The target was a DUF982 domain-containing protein from an Alphaproteobacteria bacterium, possibly just one domain of it: MAIRVLLHGDVWFAPEDIAVLTAAFELALHKLELADRQDPLVVALAKFIIELAKAGERDPDKLCEGALKILRKSQLKL

The starting binder was an antibody Fv: VH: QVQLQQSGAELMKPGASVKISCKATGYISENSWIAWVKQRPGHGLEWIGEINILRGKINYNEKFKGKATFTADTSSNTAYMQLSSLTSEDSAVYYCARSDEGFLQLKYWGQGTTLTVSS VL: DIQMTQTTSSLSASLGDRVTISCRASQDVDDFLNWYQQKPDGTVKLLIYYGYLLRSGVPSRFSGSGSGTDYSLTISNLEQEDIATYFCQQDDDLTRTFGGGTKLEIK

Predicted complex (target, then binder):
Amino acid sequence: MAIRVLLHGDVWFAPEDIAVLTAAFELALHKLELADRQDPLVVALAKFIIELAKAGERDPDKLCEGALKILRKSQLKL
Amino acid sequence: QVQLQQSGAELMKPGASVKISCKATGYISENSWIAWVKQRPGHGLEWIGEINILRGKINYNEKFKGKATFTADTSSNTAYMQLSSLTSEDSAVYYCARSDEGFLQLKYWGQGTTLTVSS
Amino acid sequence: DIQMTQTTSSLSASLGDRVTISCRASQDVDDFLNWYQQKPDGTVKLLIYYGYLLRSGVPSRFSGSGSGTDYSLTISNLEQEDIATYFCQQDDDLTRTFGGGTKLEIK
């Protein structure tokens, strides 16, 4: 699932920013070794990346590491 | 459109038990949690624990194990907290609060339920 | 448990001021730090999460900063509606803990 699918409605990103979000998302998927793009973890990860980008972050590595950090903490509760 | 509606104020005697409810509206996922928070004057806010509404998973603050018991009714999206063996130390305002979609922060808060324990 | 300390329990300021509220954790909380506003009527709202992320619908005059053990909430251009008690809270540990709160009053 492309991260663009989750960008409905509320916020607009320029095409170059969407490319940054996509790069961060692909890096995070690679580090998690997830192949199934429909996994609920993949949806959560994309939402975390989008929230960090709404706050102004545009470095793909920082977006990726921030989102993975939040995801790992969330999973410890399960 | 998301709301948390708590049950009304309670006046209880020492040694009794009480059950406070928290009804959640709006979409609920398998990553939605209801937390319970105690507020006493002079003691700030204390996190009691949390329950995942759909999965029933519970995480208690160790300080409140044996005092608080969480349950949830998935058909009504209602979480419950039972407080047992009430003492004056249990007099407080109790909040429920909600996190969703794997986020950790408590985005939505109930209106609070005042519990008074007096003899 | 991680202790959260808000050294200033009460703070008085004038309308239009810029105020900063501090929060210290007893250990590194890795940006897992939230700020909540409690109005005098008891209503609680999330303002800031993950150290600096502004909740949708919260005025941009609110901002969060800091890292590790030291975090701050800044309110620019103080308004009457900002009269409240402000709490920090950490999510780094499974057992969440709150700061003691900082009550903001308008002179």
């Amino acid at each position: 699932m492309a991260i663009r699918v989750l960008l409905h409605g509320d916020v607009w990103f320029a095409p170059e920013d969407i490319a940054v979000l996509t790069a961060a998302f692909e890096l995070a998927l690679h580090k998690l070794e997830l192949a199934d793009r429909q996994d609920p973890l993949v949806v959560a990860l994309a939402k975390f990346i989008i929230e960090l980008a709404k706050a102004g972050e545009r470095d793909p590595d920082k977006l990726c590491e921030g989102a993975l950090k939040i995801l790992r903490k969330s999973q410890l509760k399960l | 459109q998301v709301q948390l509606q708590q049950s009304g104020a309670e006046l209880m005697k020492p040694g009794a038990s009480v059950k406070i409810s928290c009804k959640a509206t709006g979409y609920i996922s398998e990553n939605s949690w209801i937390a319970w928070v105690k507020q006493r004057p002079g003691h700030g806010l204390e996190w009691i624990g949390e329950i995942n509404i759909l999965r029933g998973k519970i995480n208690y603050n160790e300080k409140f194990k044996g005092k608080a018991t969480f349950t949830a009714d998935t058909s009504s999206n209602t979480a419950y907290m039972q407080l047992s063996s009430l003492t004056s130390e249990d007099s407080a305002v109790y909040y429920c609060a909600r996190s969703d979609e794997g986020f950790l922060q408590l985005k939505y808060w109930g209106q609070g339920t005042t519990l008074t324990v007096s003899s | 448990d991680i202790q959260m300390t808000q050294t200033t329990s009460s703070l008085s300021a004038s309308l239009g001021d810029r105020v900063t509220i501090s929060c210290r954790a007893s250990q590194d909380v890795d940006d897992f730090l939230n700020w909540y506003q409690q109005k005098p009527d008891g209503t609680v709202k999330l303002l800031i999460y993950y150290g600096y992320l502004l909740r949708s619908g919260v005025p941009s005059r609110f901002s969060g900063s800091g890292s590790g053990t030291d975090y701050s909430l800044t309110i620019s251009n103080l308004e009457q509606e900002d009269i409240a008690t402000y709490f920090c809270q950490q999510d780094d540990d499974l057992t969440r803990t709150f700061g003691g709160g900082t009550k903001l009053e308008i002179k």

The site was largely helical, with hydrophobic Phe48, Leu52, Ala55 and Ile70 alongside Glu51, Ser74 and the positively charged Lys69, Lys73 and Lys77. Binder residues below are marked VH or VL, unmarked residues are the target's, and numbering is sequential along each chain. All structures and binding outcomes were computed, not measured. Each candidate was compared with the template, the best design up to that point.

## Candidate 1

Changing VL Asp30 to Glu and VL Tyr50 to Lys was predicted to destabilize the complex greatly. The tyrosine had rested against Leu52, Lys69 and Ile70 and hydrogen-bonded to Lys69, whereas lysine only grazed Ile70. VL Asp30 and VL Asp31 both lost their salt bridges to Lys69, which the added positive charge may have repelled.

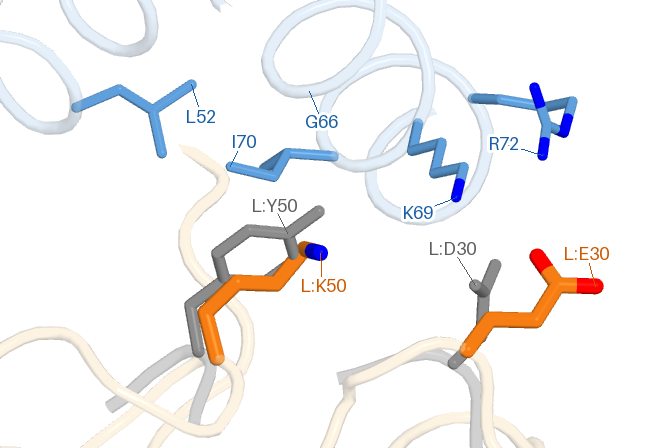
VL Tyr50 to Lys and VL Asp30 to Glu near Leu52, Lys69 and Ile70, with old side chains gray, new ones orange and target residues blue. In every panel, a dashed line is a polar contact in that particular model; the discussion ignores those that don't recur across predictions.

## Candidate 2

With VL Tyr49 to His and VL Asp92 to Val, predicted binding was reduced. The shorter histidine lost the hydrogen bond to Glu51. Valine kept a backbone hydrogen bond to Lys73 but, being uncharged, gave up the salt bridge.

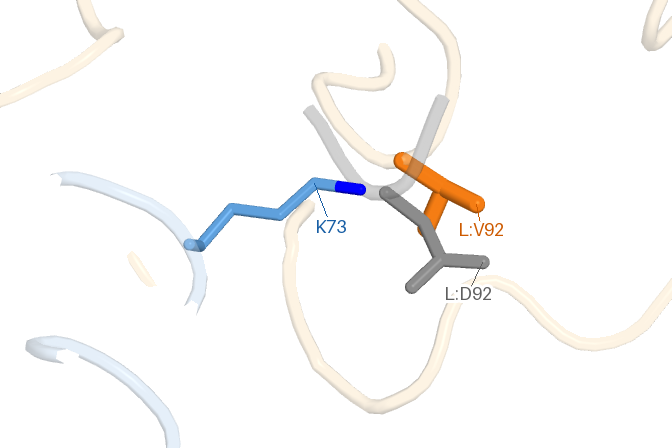
VL Asp92 to Val beside Lys73.

## Candidate 3

VH Asn31 to Trp, VH Glu50 to Tyr and VH Asn59 to Asp made the modelled interaction much weaker. Tryptophan gained packing on Pro40 and Leu78, but the VH Glu50 salt bridge to Lys77 disappeared, as did contacts with Glu51 and Ala55. Those losses apparently outweighed the gain.

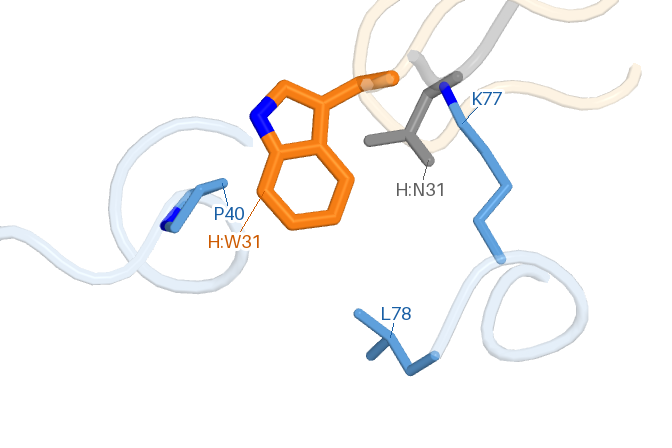
VH Asn31 to Trp with Pro40, Lys77 and Leu78.

## Candidate 4

A candidate combining VH Gly102 to Pro, VL Tyr50 to Asp and VL Tyr52 to Pro was predicted to bind far worse. It could not be placed reliably on the target. The glycine backbone had hydrogen-bonded to Ser74, and the tyrosines had covered Leu52, Ala55 and Ile70. Proline lacks a backbone NH, and aspartate suits hydrophobic surfaces poorly.

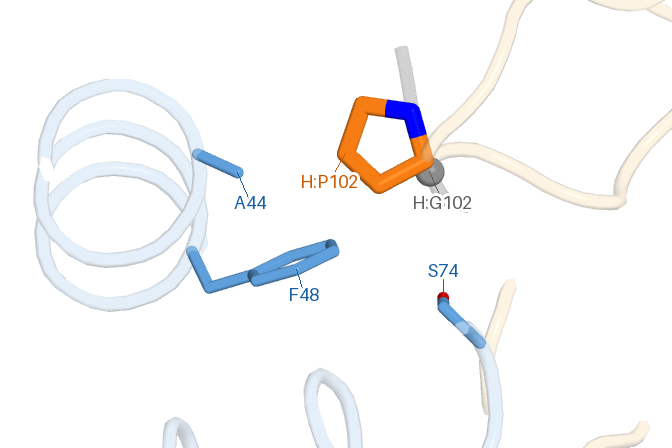
VH Gly102 to Pro near Ala44, Phe48 and Ser74.

## Candidate 5

After VH Arg55 to Gln, VH Gly102 to Lys and VL Tyr50 to His, predicted binding was sharply reduced. No dependable structure emerged. The arginine had only brushed Leu78, so crowding near Ser74 or losing the tyrosine's reach to Lys69 seemed likelier causes.

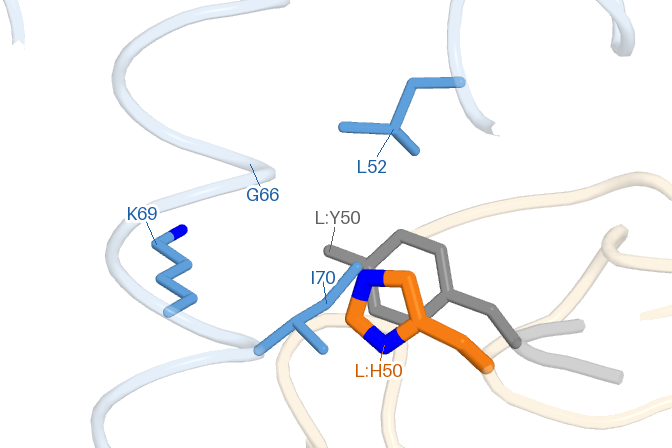
VL Tyr50 to His near Leu52, Lys69 and Ile70.

## Candidate 6

VH Glu101 to Thr, VL Asp92 to Phe and VL Arg96 to Tyr were together predicted to destabilize the complex. Salt bridges to Lys47 and Lys73 vanished, and the binder shifted. Removing the arginine eliminated a like charge near Lys77 but also sacrificed its packing there.

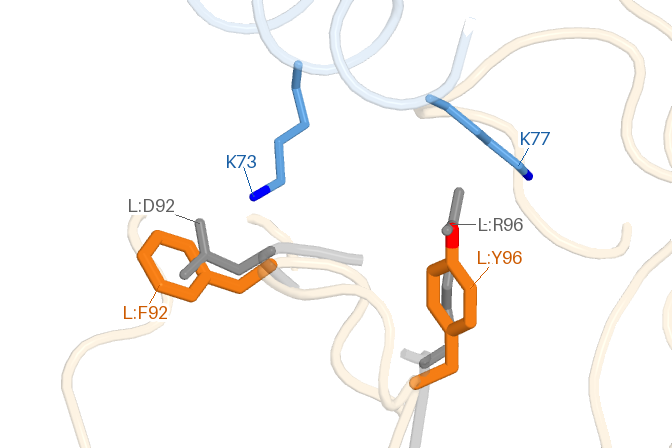
VL Asp92 to Phe and VL Arg96 to Tyr with Lys73 and Lys77.

## Candidate 7

The modelled interaction got far weaker with VH Glu101 to Pro, VL Tyr50 to Asp and VL Tyr52 to Met. The changes removed the acid paired with Lys47 and both CDR-L2 rings. The binder's position was too uncertain to tell which mattered.

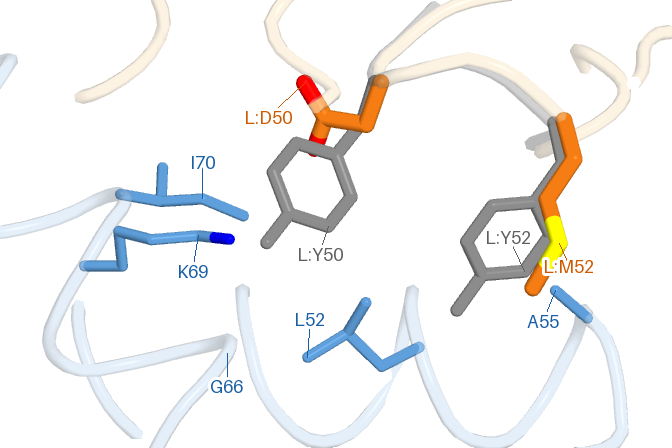
VL Tyr50 to Asp and VL Tyr52 to Met, overlaid on the template's pose near Leu52, Ala55, Lys69 and Ile70.

## Candidate 8

Carrying VH Arg55 to Tyr, VL Tyr50 to Leu and VL Asp91 to Trp, this candidate was predicted to bind worse. The new tyrosine leaned on Lys77, while tryptophan found no lasting contact. Leucine held Ile70 but lost Leu52 and Lys69, suggesting that hydrophobicity alone could not replace a ring and hydroxyl.

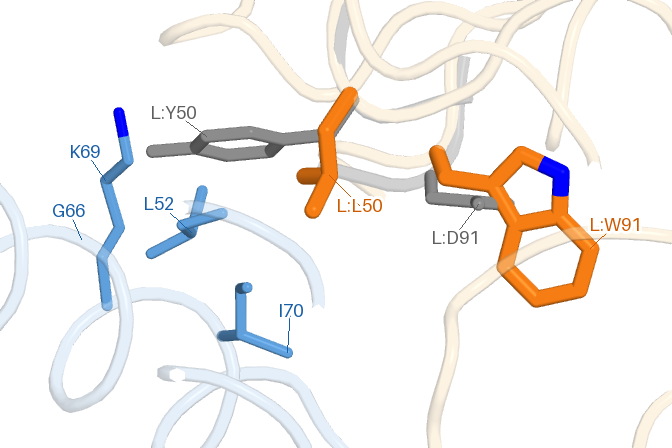
VL Tyr50 to Leu and VL Asp91 to Trp, shown with Leu52, Lys69 and Ile70.

## Candidate 9

Predicted binding was greatly reduced by VH Trp33 to Ala, VL Phe32 to Tyr and VL Tyr50 to Arg. No trustworthy arrangement was found. Alanine removed the ring against Lys77, and arginine probably suited the neighborhood of Lys69 poorly. VL Phe32 had contacted Lys69, Ile70 and Lys73, but the effect of adding its hydroxyl was unclear.

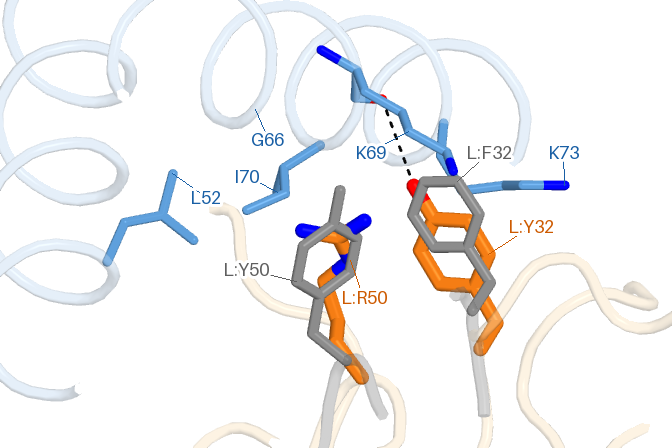
VL Phe32 to Tyr and VL Tyr50 to Arg near Lys69, Ile70 and Lys73.

## Candidate 10

VH Arg55 to Tyr, VH Ser99 to Ile and VH Glu101 to Pro were together predicted to stabilize the complex. Proline traded the Lys47 salt bridge for a backbone hydrogen bond to Ser74, while the other two made little or no contact. The binder shifted, letting VH Trp33 and VH Lys57 engage Leu78 and VH Phe103 reach Ile70, though VL Leu53 left Leu52 and Ala55. Proline may have helped shape CDR-H3, but it had not rescued candidate 7. This became the template.

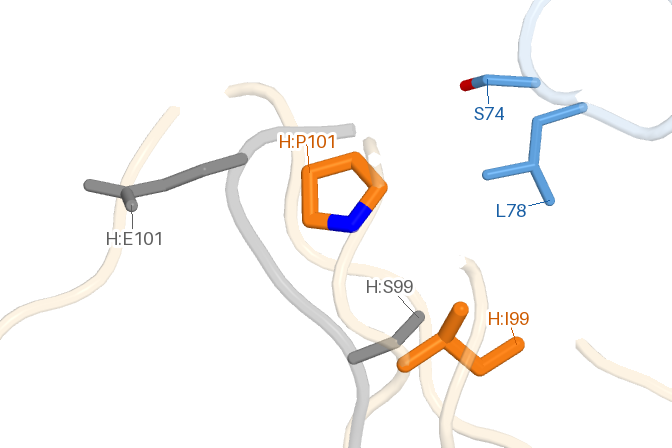
VH Glu101 to Pro and VH Ser99 to Ile near Ser74 and Leu78, with the old binder overlaid on the new pose.

## Candidate 11

With VH Asn59 to Pro, VL Asp31 to Trp and VL Tyr52 to Trp, the modelled interaction became much weaker. The binder had no reliable placement. The original residues had hydrogen-bonded to the Lys77 backbone, paired with Lys69 and covered Ala55, respectively. The replacements could supply neither polar interaction in the same way.

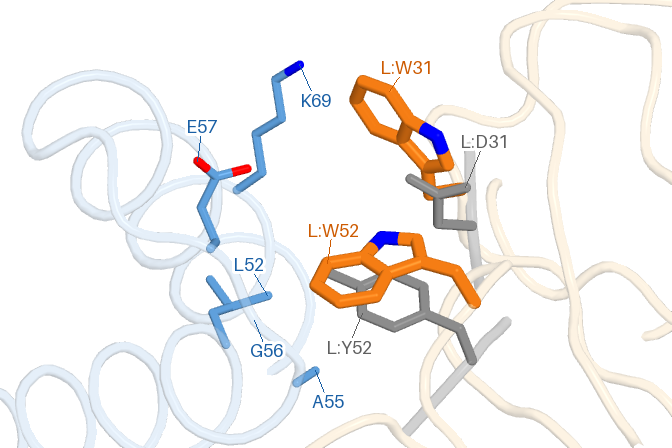
VL Tyr52 to Trp and VL Asp31 to Trp near Leu52, Ala55 and Lys69.

## Candidate 12

Following VH Lys107 to Glu and VL Asp93 to Ser, predicted binding was improved. VH position 107 had no steady contact either way, and serine kept the backbone hydrogen bond to Lys77. Around that lysine, VL Leu94 gained packing, VL Thr95 lost a hydrogen bond and VL Arg96 brought its like charge close. These contacts did not clearly explain the gain. Both changes joined the template.

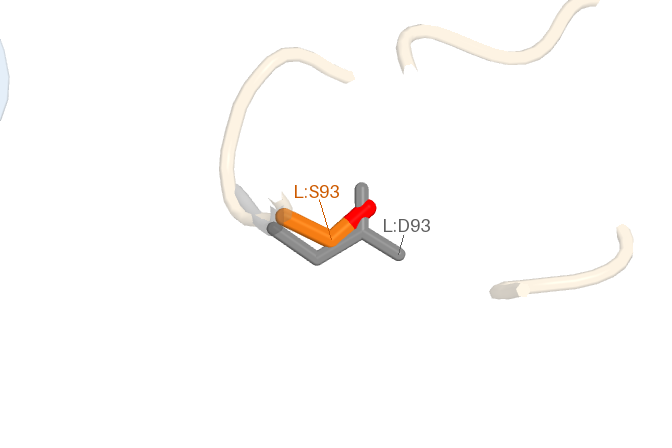
VL Asp93 to Ser, with no target residue near enough to draw.

## Candidate 13

The candidate with VH Asn31 to Arg, VH Leu54 to Gly and VH Phe103 to His was predicted to bind better. Unlike asparagine, the long, positive arginine formed a salt bridge with Asp39 and lay against Pro40. Histidine kept Phe48, exchanged Glu51 and Ile70 for Ala44, and hydrogen-bonded to Ser74 through its backbone. VH position 54 stayed out of contact. Nearby, VH Pro101 met Pro40 and VH Gly102 bonded to Ser74. The wider footprint plausibly outweighed some lost packing elsewhere, and all three changes were carried forward.

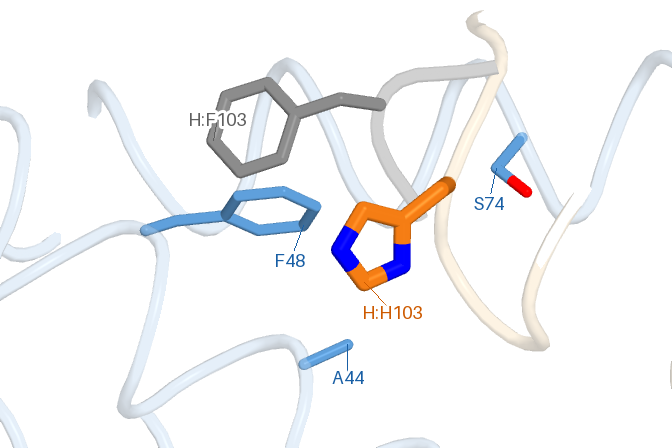
VH Phe103 to His near Ala44, Phe48 and Ser74, with the old binder overlaid on the new pose.

## Candidate 14

VL Phe32 to Gly, VL Tyr49 to Phe and VL Leu94 to Trp were predicted to destabilize the complex severely. Glycine gave up the ring's packing on Lys69 and Lys73. Phenylalanine still covered Phe48 and Glu51 but lacked the hydroxyl that had bonded to Glu51. Tryptophan, like leucine, only skimmed Lys77, and hydrogen bonds to the Lys77 and Leu78 backbone were lost.

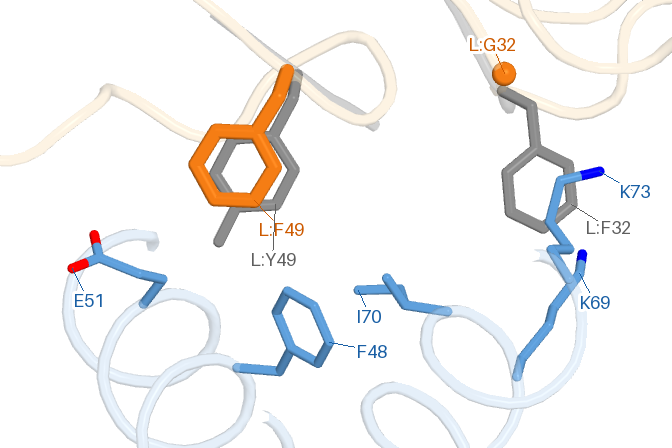
VL Tyr49 to Phe and VL Phe32 to Gly with Phe48, Glu51, Lys69 and Lys73.

## Candidate 15

Changing VL Tyr49 to Leu, VL Tyr52 to Gln and VL Leu53 to Pro left predicted binding greatly reduced. The binder's orientation was unresolved. These residues had covered Phe48, Glu51, Leu52 and Ala55, so losing two rings and constraining the loop probably spoiled that fit.

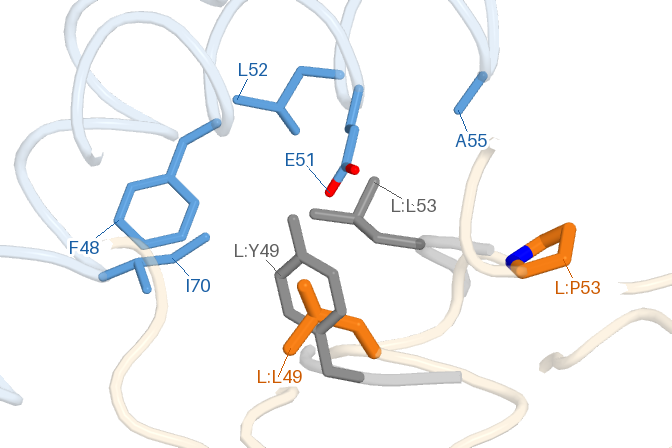
VL Tyr49 to Leu and VL Leu53 to Pro, overlaid on the template's pose near Phe48, Glu51 and Leu52.

## Candidate 16

Given VH Gly102 to Ser, VL Tyr50 to Leu and VL Asp92 to Glu, the Fv was predicted to bind much worse. No convincing complex resulted. The original residues had bonded to Ser74, Lys69 and Lys73, respectively. The leucine had also appeared in candidate 8, so the bigger drop hinted that serine or the longer acid added strain, although the template differed.

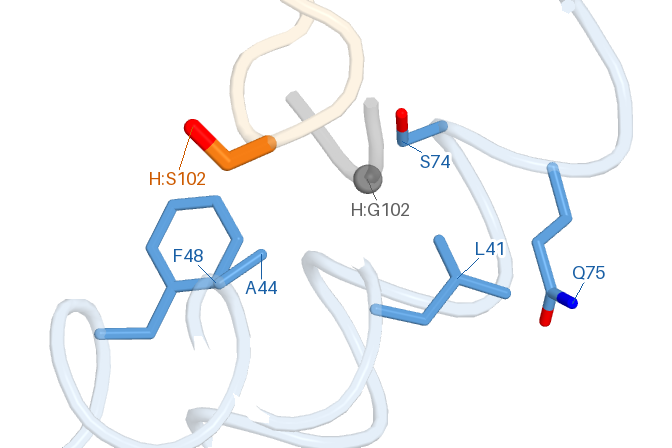
VH Gly102 to Ser near Leu41, Ala44, Phe48 and Ser74.

## Candidate 17

The modelled interaction weakened greatly with VH Pro101 to Tyr, VH His103 to Phe and VL Arg96 to Lys. The new rings lost the contacts with Pro40, Ala44 and Phe48, and VH Arg31 left Asp39 and Pro40. Lysine kept a like charge near Lys77. New bonds from VH Trp33 and VH Glu50 to Lys77 apparently could not compensate.

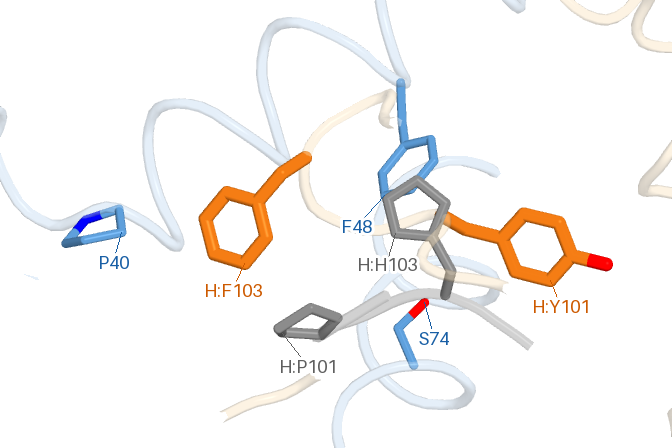
VH His103 to Phe and VH Pro101 to Tyr near Pro40, Phe48 and Ser74, with the old binder overlaid on the new pose.

## Final design and target preferences

Candidate 13, which included the changes from candidates 10 and 12, was best overall and was predicted to bind far better than the start: VH: QVQLQQSGAELMKPGASVKISCKATGYISERSWIAWVKQRPGHGLEWIGEINIGYGKINYNEKFKGKATFTADTSSNTAYMQLSSLTSEDSAVYYCARIDPGHLQLEYWGQGTTLTVSS VL: DIQMTQTTSSLSASLGDRVTISCRASQDVDDFLNWYQQKPDGTVKLLIYYGYLLRSGVPSRFSGSGSGTDYSLTISNLEQEDIATYFCQQDDSLTRTFGGGTKLEIK

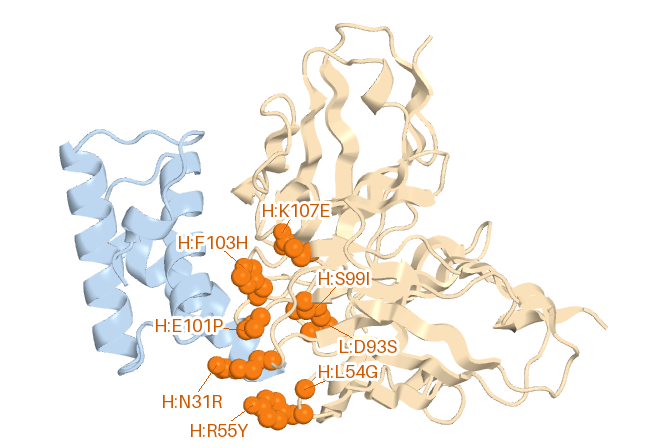
The final complex, with the target pale blue, the binder pale orange and side chains differing from the start as orange spheres.

Because changes always came in groups, each position's role was inferred. The predictions favored acids at VL 30, 31 and 92 facing Lys69 and Lys73, with VL Phe32 against both lysines. They favored tyrosines at VL 49 and 50, which combined packing with hydrogen bonds to Glu51 and Lys69, and at VL 52 over Ala55.

In CDR-H3, they favored VH Pro101, Gly102 and His103 against Pro40, Ser74, Ala44 and Phe48. VH Arg31 paired with Asp39, while VH Trp33, Lys57 and Asn59 held the Lys77 and Leu78 end through packing and bonds to the target's backbone.

The Lys47 salt bridge appeared dispensable. The predictions argued against replacing the VL tyrosines, removing acids from Lys69 and Lys73, placing positive charge beside Lys69, or adding a side chain at VH 102, though that was only tried together with changes to VL Tyr50.